Minibinder variants against the repressor NemR

NemR is a helix-turn-helix transcriptional repressor from Pseudomonadota. The site considered here is mostly helical, with some loop residues, and is rich in charged side chains.

Target sequence: MMIIMSSLPTRKELSHARIVEVASKAIRRAGYRGIGVADIMKEAGLTHGGFYAHFESRDALVVEALARAGQENIESLTEVIERRLAKGGTRYQALVETYLHQAHMERIEDGCVVAALSSEMTRQDEVVRVEARRRVDAMIALVQAALPEYADENEASVITATMVGALQLARTLGGKEGRTVLTQTRQALLERYQHTTQH

Starting 78-residue minibinder: SVEEAVTKEINKVDDDRGLPPDYEIHLNYMGSEIDKLVRKYKKKNKPDNILDEKKQKEIVKKVKEEVLDQIEKERAAQ

Predicted complex (target, then binder):
Amino acid sequence: MMIIMSSLPTRKELSHARIVEVASKAIRRAGYRGIGVADIMKEAGLTHGGFYAHFESRDALVVEALARAGQENIESLTEVIERRLAKGGTRYQALVETYLHQAHMERIEDGCVVAALSSEMTRQDEVVRVEARRRVDAMIALVQAALPEYADENEASVITATMVGALQLARTLGGKEGRTVLTQTRQALLERYQHTTQH
Amino acid sequence: SVEEAVTKEINKVDDDRGLPPDYEIHLNYMGSEIDKLVRKYKKKNKPDNILDEKKQKEIVKKVKEEVLDQIEKERAAQ
Repeated sequence: MMIIMSSLPTRKELSHARIVEVASKAIRRAGYRGIGVADIMKEAGLTHGGFYAHFESRDALVVEALARAGQENIESLTEVIERRLAKGGTRYQALVETYLHQAHMERIEDGCVVAALSSEMTRQDEVVRVEARRRVDAMIALVQAALPEYADENEASVITATMVGALQLARTLGGKEGRTVLTQTRQALLERYQHTTQH
Repeated sequence: SVEEAVTKEINKVDDDRGLPPDYEIHLNYMGSEIDKLVRKYKKKNKPDNILDEKKQKEIVKKVKEEVLDQIEKERAAQ
């Protein structure tokens, strides 16, 4: 579903996409250091020696893994938002409820790449930092698209920071304490736009 | 793929009022778990992918059942 092809992909293209998909999960699960080339190639079903046929460096893979994870985040959130919107409510409600959910707290490797990695990526080389910035910008744009047109210009970044921070705190706390942070933050954000109930 | 088929099969039952609340949110974050379950049942069934649609349908059914069960367990732990 991540690639729409007008013709069948080559074996090399399928292998490349598989390596990136494995790495996108690994980096969210275990951080920047979680991308071990040998382990990733083995999980992708490829020889370790084939890595340089696909990537100039480990950081080239990291860049593609971040991009894949971020694209996945935007695509899957958008899809869930549309399904929930069909049942009533606003895009903003659907976004906040989906993001600040215990299922997101529990499943780091399938979740928001910004929440998992943004603080870590600032310590990396420029090529990685540029991609990390793109992931932040994409998340803010997703939030912006969910806000009513009359919302203040800076609200999307404030809401994004609030959601990301709450998720990070919830994951650190764990258990009921973490779920409480999610519930309280979700409630506070939804109350912030009570005047947008005309949908 | 079998993983995509599981997701589509769960989403098809939106008219089935037996689905857990917020199932689509849980499902959104279960990609890796679905992949893991699919691999588990492929090993157990050793399907002939060329000719055996029955085994693929059986894998989809088993994985769907486990996914919905996991969603219910997560909800119960709230």

All structures and binding changes described here are computed, not measured. Each candidate mutates the incumbent, the best binder so far. At the start, most contacts come from the binder's second helix.

The first candidate changes Glu4 to Gly and Ile25 to Glu. Glu4, on the first helix, has no stable target contact, while Ile25, on the second, rests against the target's Arg84, Thr98 and His101. What the pair produces is much weaker predicted binding. No reliable pose emerges, possibly because a charge is costly where a nonpolar side chain sat, though glycine could also loosen the first helix.

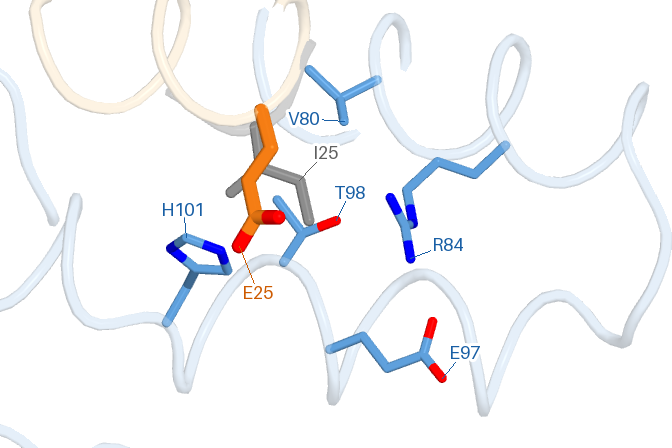
Ile25 to Glu, overlaid on the incumbent's pose near target Arg84, Thr98 and His101, with the old side chain gray, the new one orange and target residues blue. These views use one predicted model apiece and draw its polar contacts as dashes; the description keeps to bonds found in a majority of the models.

Asn28 to Val and Gly31 to His both lie on the second helix. Asn28 hydrogen bonds to the target's Ser76 and touches its Val80, and Gly31 grazes its Asp110. These mutations leave the binder about as potent as the incumbent in the prediction. Val28 keeps the Val80 contact, while His31 bonds to Ser76 and, through its backbone, to Asp110, perhaps making up for the asparagine. Neither is kept.

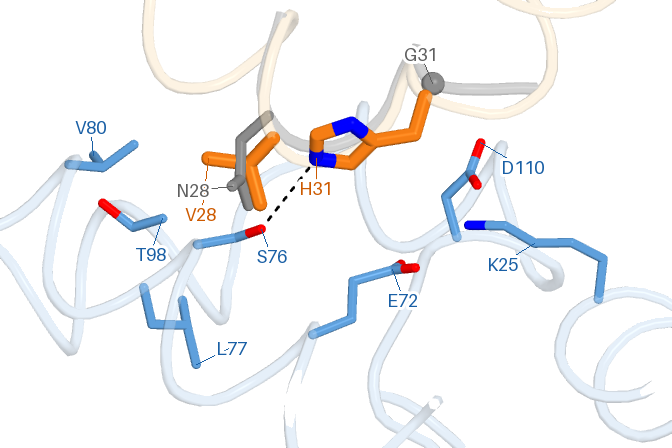
Asn28 to Val and Gly31 to His, with target Ser76, Val80 and Asp110.

Next come Asn11 to Leu and Glu24 to Asp. Asn11, on the first helix, leans on the target's Arg83, and Glu24, on the second, forms salt bridges with its Arg84 and Lys87. With this pair, modelled binding gets much worse. The binder cannot be placed with confidence, so there are no contacts to explain the loss or assign it to either mutation.

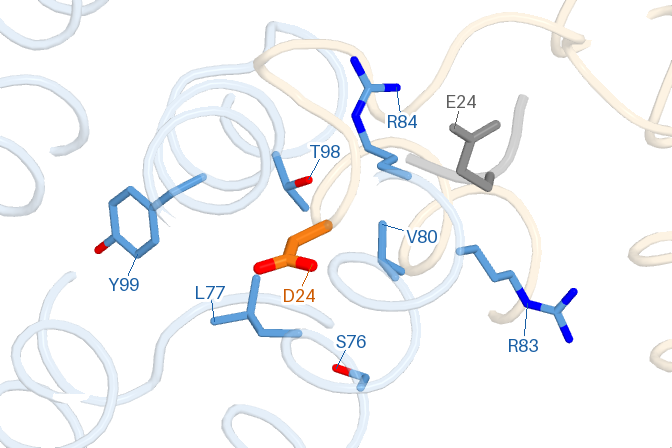
Glu24 to Asp, overlaid on the incumbent's pose near target Arg83 and Arg84.

Glu74 to Phe and Gln78 to Phe alter the third helix and the tail, where Glu74 pairs with the target's Arg107 and Gln78 touches its Gln102. This candidate shows essentially no change in computed affinity. Phe74 lies against target Gln102, Ala103 and Glu106, and Phe78 against target Arg179. The added packing may offset the lost salt bridge, and the incumbent stays.

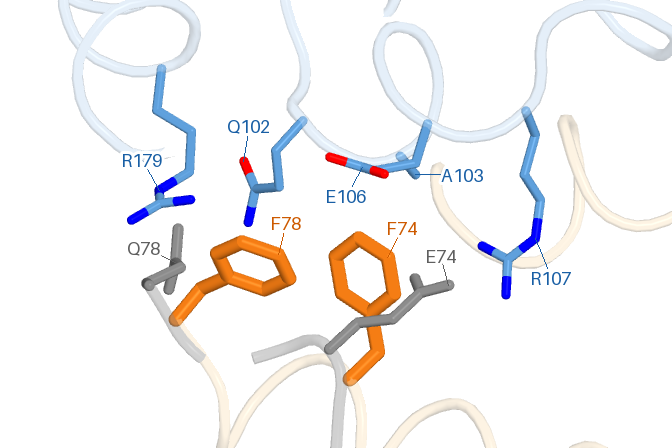
Glu74 to Phe and Gln78 to Phe, with target Gln102, Ala103, Glu106, Arg107 and Arg179.

Glu24 to Asp returns alongside Tyr29 to Phe. Tyr29, on the second helix, sits among the target's Ala103, His104, Arg107 and Gly111, hydrogen bonding to His104 and the Thr98 backbone. The predicted result is roughly unaltered binding, and the pair is set aside. Asp24 still bridges to target Arg84 but not Lys87. Phe29 fills the same place without the hydrogen bonds, suggesting that the ring matters more than its hydroxyl.

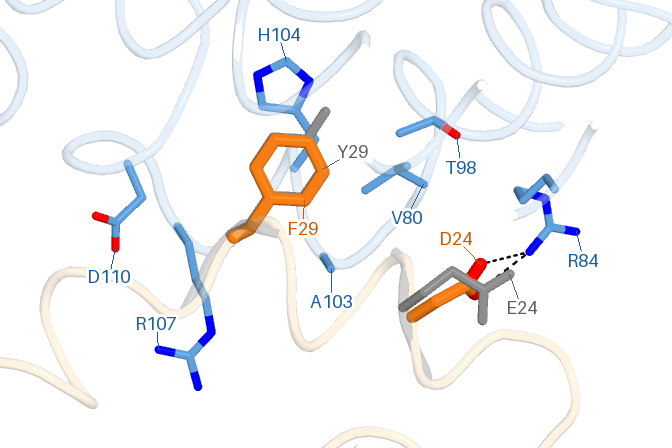
Tyr29 to Phe and Glu24 to Asp, with target Arg84, Thr98, His104 and Arg107.

Asp14 to Ile, on the first helix, and Asp35 to Arg, on the second, replace acids that make no lasting target contact. Together they are predicted to make the binder far more potent. Arg35 forms a salt bridge with the target's Glu21, despite lying near its Lys25, and Ile14 brushes its Arg83 and Lys87. The binder's Asp15 now bridges to those last two and its Glu24 to Arg83, while bridges to target Arg84 are lost. Better charge matching is a plausible cause, though neither mutation is isolated. This candidate becomes the incumbent.

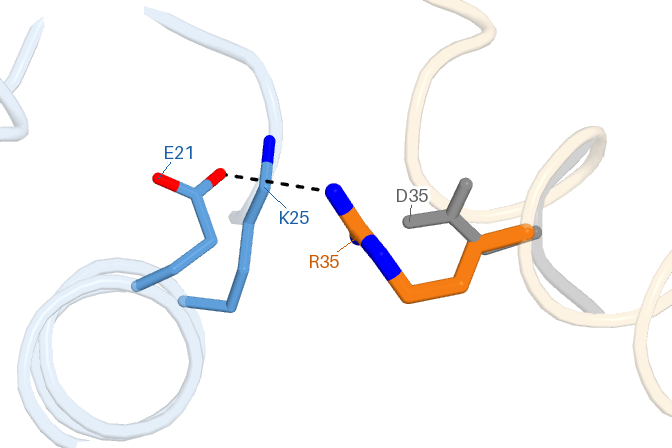
Asp35 to Arg, with target Glu21 and Lys25.

Glu33 to Ser and Arg35 to Gln remove charges from the second helix, where Glu33 only skims the target's Arg107 and Arg35 pairs with its Glu21. Here, predicted binding gets much worse, and no dependable pose remains. Lost electrostatic attraction or serine's low helix preference could contribute.

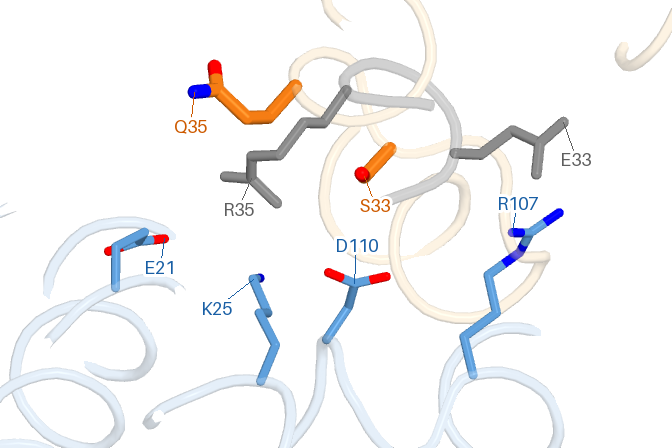
Glu33 to Ser and Arg35 to Gln, overlaid on the incumbent's pose near target Glu21 and Arg107.

Asn11 to Tyr and Tyr29 to His change the residue beside the target's Arg83 and the ring beside its His104. The candidate shows a large loss in computed affinity. Tyr11 adds contact with target Glu79, but His29 loses the hydrogen bonds and no longer reaches target Thr98 or Gly111. Since phenylalanine is tolerated without those bonds, the smaller, more polar ring is the likelier problem, although Tyr11 may share the blame.

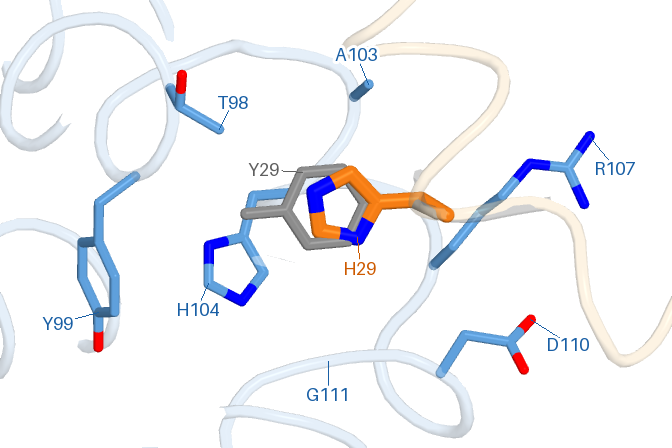
Tyr29 to His, with target Thr98, Ala103, His104, Arg107 and Gly111.

Ile25 to His and His26 to Tyr affect neighbours on the second helix. In the incumbent, Ile25 touches the target's Glu97, Thr98 and His101, and His26 its His101 and Ala103. What they produce is far weaker modelled binding, with no trustworthy placement. Polarity at position 25 or extra bulk at 26 may spoil the fit around His101.

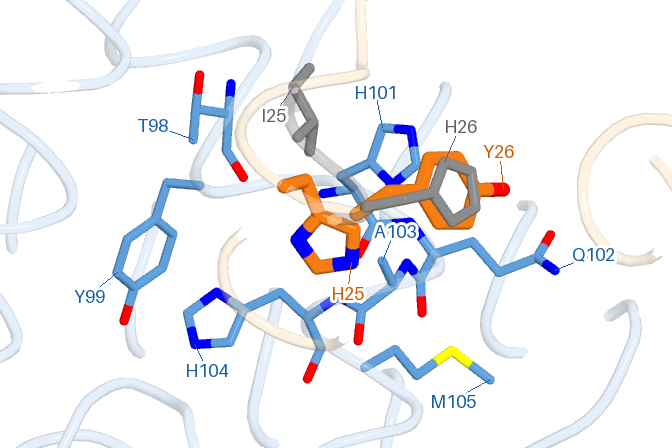
Ile25 to His and His26 to Tyr, overlaid on the incumbent's pose near target Thr98, His101 and Ala103.

Asn28 to Ala trims the side chain that meets the target's Ser76 and Val80, and Lys36 to Glu reverses a second-helix charge that has no regular partner. The binder is expected to be more potent with these mutations. Ala28 bonds to Ser76 through its backbone, and Glu36 bridges to target Arg18 and Lys25, though it also approaches target Glu21. The binder's Glu33 gains a bridge to target Arg107. The new charge pairs probably help, but the effects cannot be separated. Both mutations are carried forward.

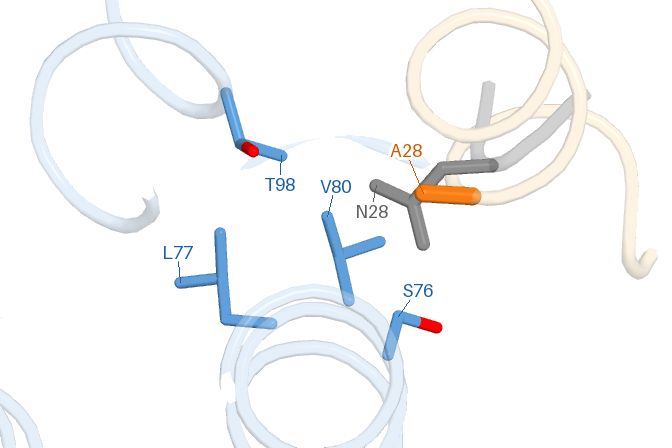
Asn28 to Ala, with target Ser76 and Val80.

Ile25 to Met and Arg35 to Met follow. Ile25 now rests on the target's Thr98 and His101, while Arg35 bridges to its Glu21 and Glu72 but lies near its Arg68. Predicted binding stays about where it was, so the incumbent stands. Met25 keeps the packing and adds target Glu97. Met35 makes only glancing contact, and the binder's Glu36 loses its bridges. Either those charge pairs are dispensable, or added packing and reduced repulsion compensate.

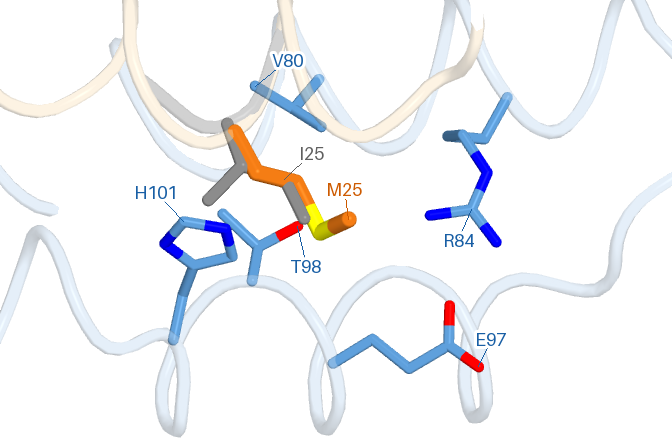
Ile25 to Met, with target Glu97, Thr98 and His101.

Asn11 to Ser and Glu24 to His replace residues that both touch the target's Arg83. Asn11 also bonds to target Glu79, and Glu24 bridges to target Arg83, Arg84 and Lys87. This candidate registers a loss in predicted affinity. Ser11 hardly reaches Arg83, and His24 touches it without forming salt bridges. Weaker pairing with this basic patch, along with the missing Glu79 bond, may account for the decline.

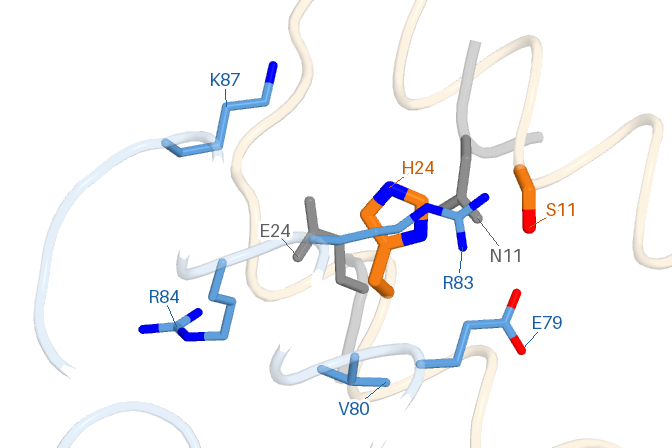
Asn11 to Ser and Glu24 to His, with target Glu79, Arg83, Arg84 and Lys87.

Ile25 to Leu revisits the contact with the target's Thr98 and His101, and Gln78 to Ser shortens the residue lying on its Gln102. The computed outcome is practically unaltered binding, and neither is adopted. Leu25 retains the packing and adds target Glu97, while Ser78 hydrogen bonds to Gln102. Position 25 seems to accept several nonpolar shapes.

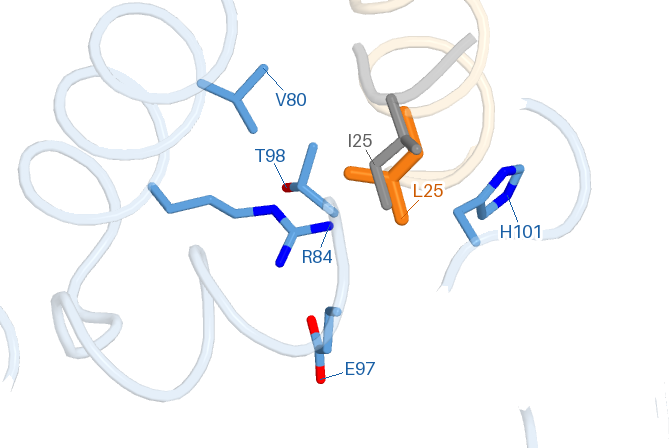
Ile25 to Leu, with target Glu97, Thr98 and His101.

Met30 to Gln and Arg35 to Tyr sit on the second helix, where Met30 lies against the target's Arg107 and Arg35 pairs with its Glu21 and Glu72. They are predicted to leave the binder far less potent, and its pose is uncertain. Since a candidate with Met35 holds up, lost salt bridges alone seem insufficient. Tyrosine's bulk or the loss of Met30's nonpolar contact may matter.

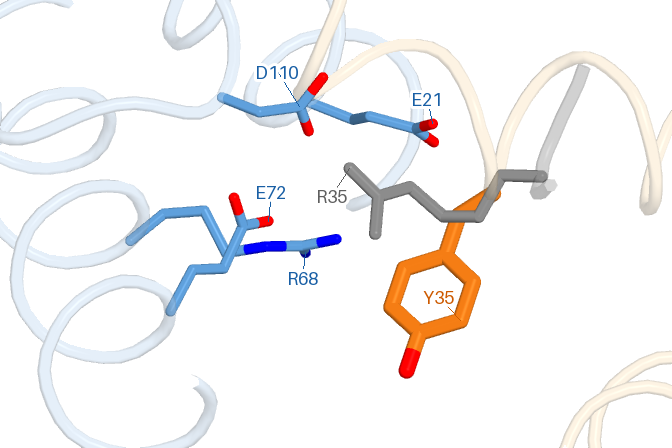
Arg35 to Tyr, overlaid on the incumbent's pose near target Glu21, Arg68 and Glu72.

Asn11 to Leu is paired with Pro21 to Glu. Asn11 meets the target's Glu79 and Arg83, and the backbone of Pro21, early in the second helix, bonds to its Arg84. Modelled binding stays roughly level, and the incumbent remains. Leu11 keeps only the Arg83 contact, while the binder's new Glu21 keeps the backbone bond and adds a salt bridge to Arg84. Gains and losses may cancel.

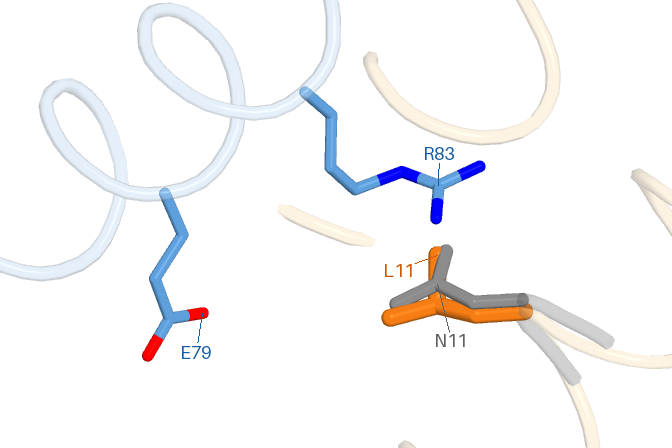
Asn11 to Leu, with target Glu79 and Arg83.

The best design overall carries Asp14 to Ile, Asn28 to Ala, Asp35 to Arg and Lys36 to Glu. It is predicted to bind far better than the start, with a confidently modelled interface.

Final sequence: SVEEAVTKEINKVIDDRGLPPDYEIHLAYMGSEIRELVRKYKKKNKPDNILDEKKQKEIVKKVKEEVLDQIEKERAAQ

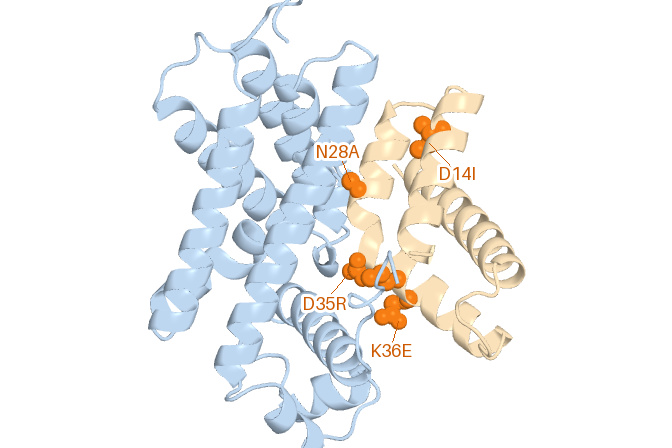
The final complex, with the target pale blue, the binder pale orange and side chains that differ from the start as orange spheres.

The predictions favor an interface carried by the binder's second helix, with a nonpolar side chain (Ile, Leu or Met) at position 25 against target Thr98 and His101, and Tyr or Phe at 29 beside target His104. The binder's His26 and Met30 are worth retaining, while position 28 can be small and positions 74 and 78 appear permissive.

Around that core they favor complementary charge: binder acids at 15 and 24 facing target Arg83 and Lys87, at 33 facing target Arg107, and at 36 facing target Arg18 and Lys25. Ile14 with Arg35 is preferred to aspartates at both, although Met may serve at 35. Disfavored combinations include those with Glu or His at 25, His at 24 or 29, and Gln or Tyr at 35. Because every candidate changes two residues, each single-position preference remains an inference.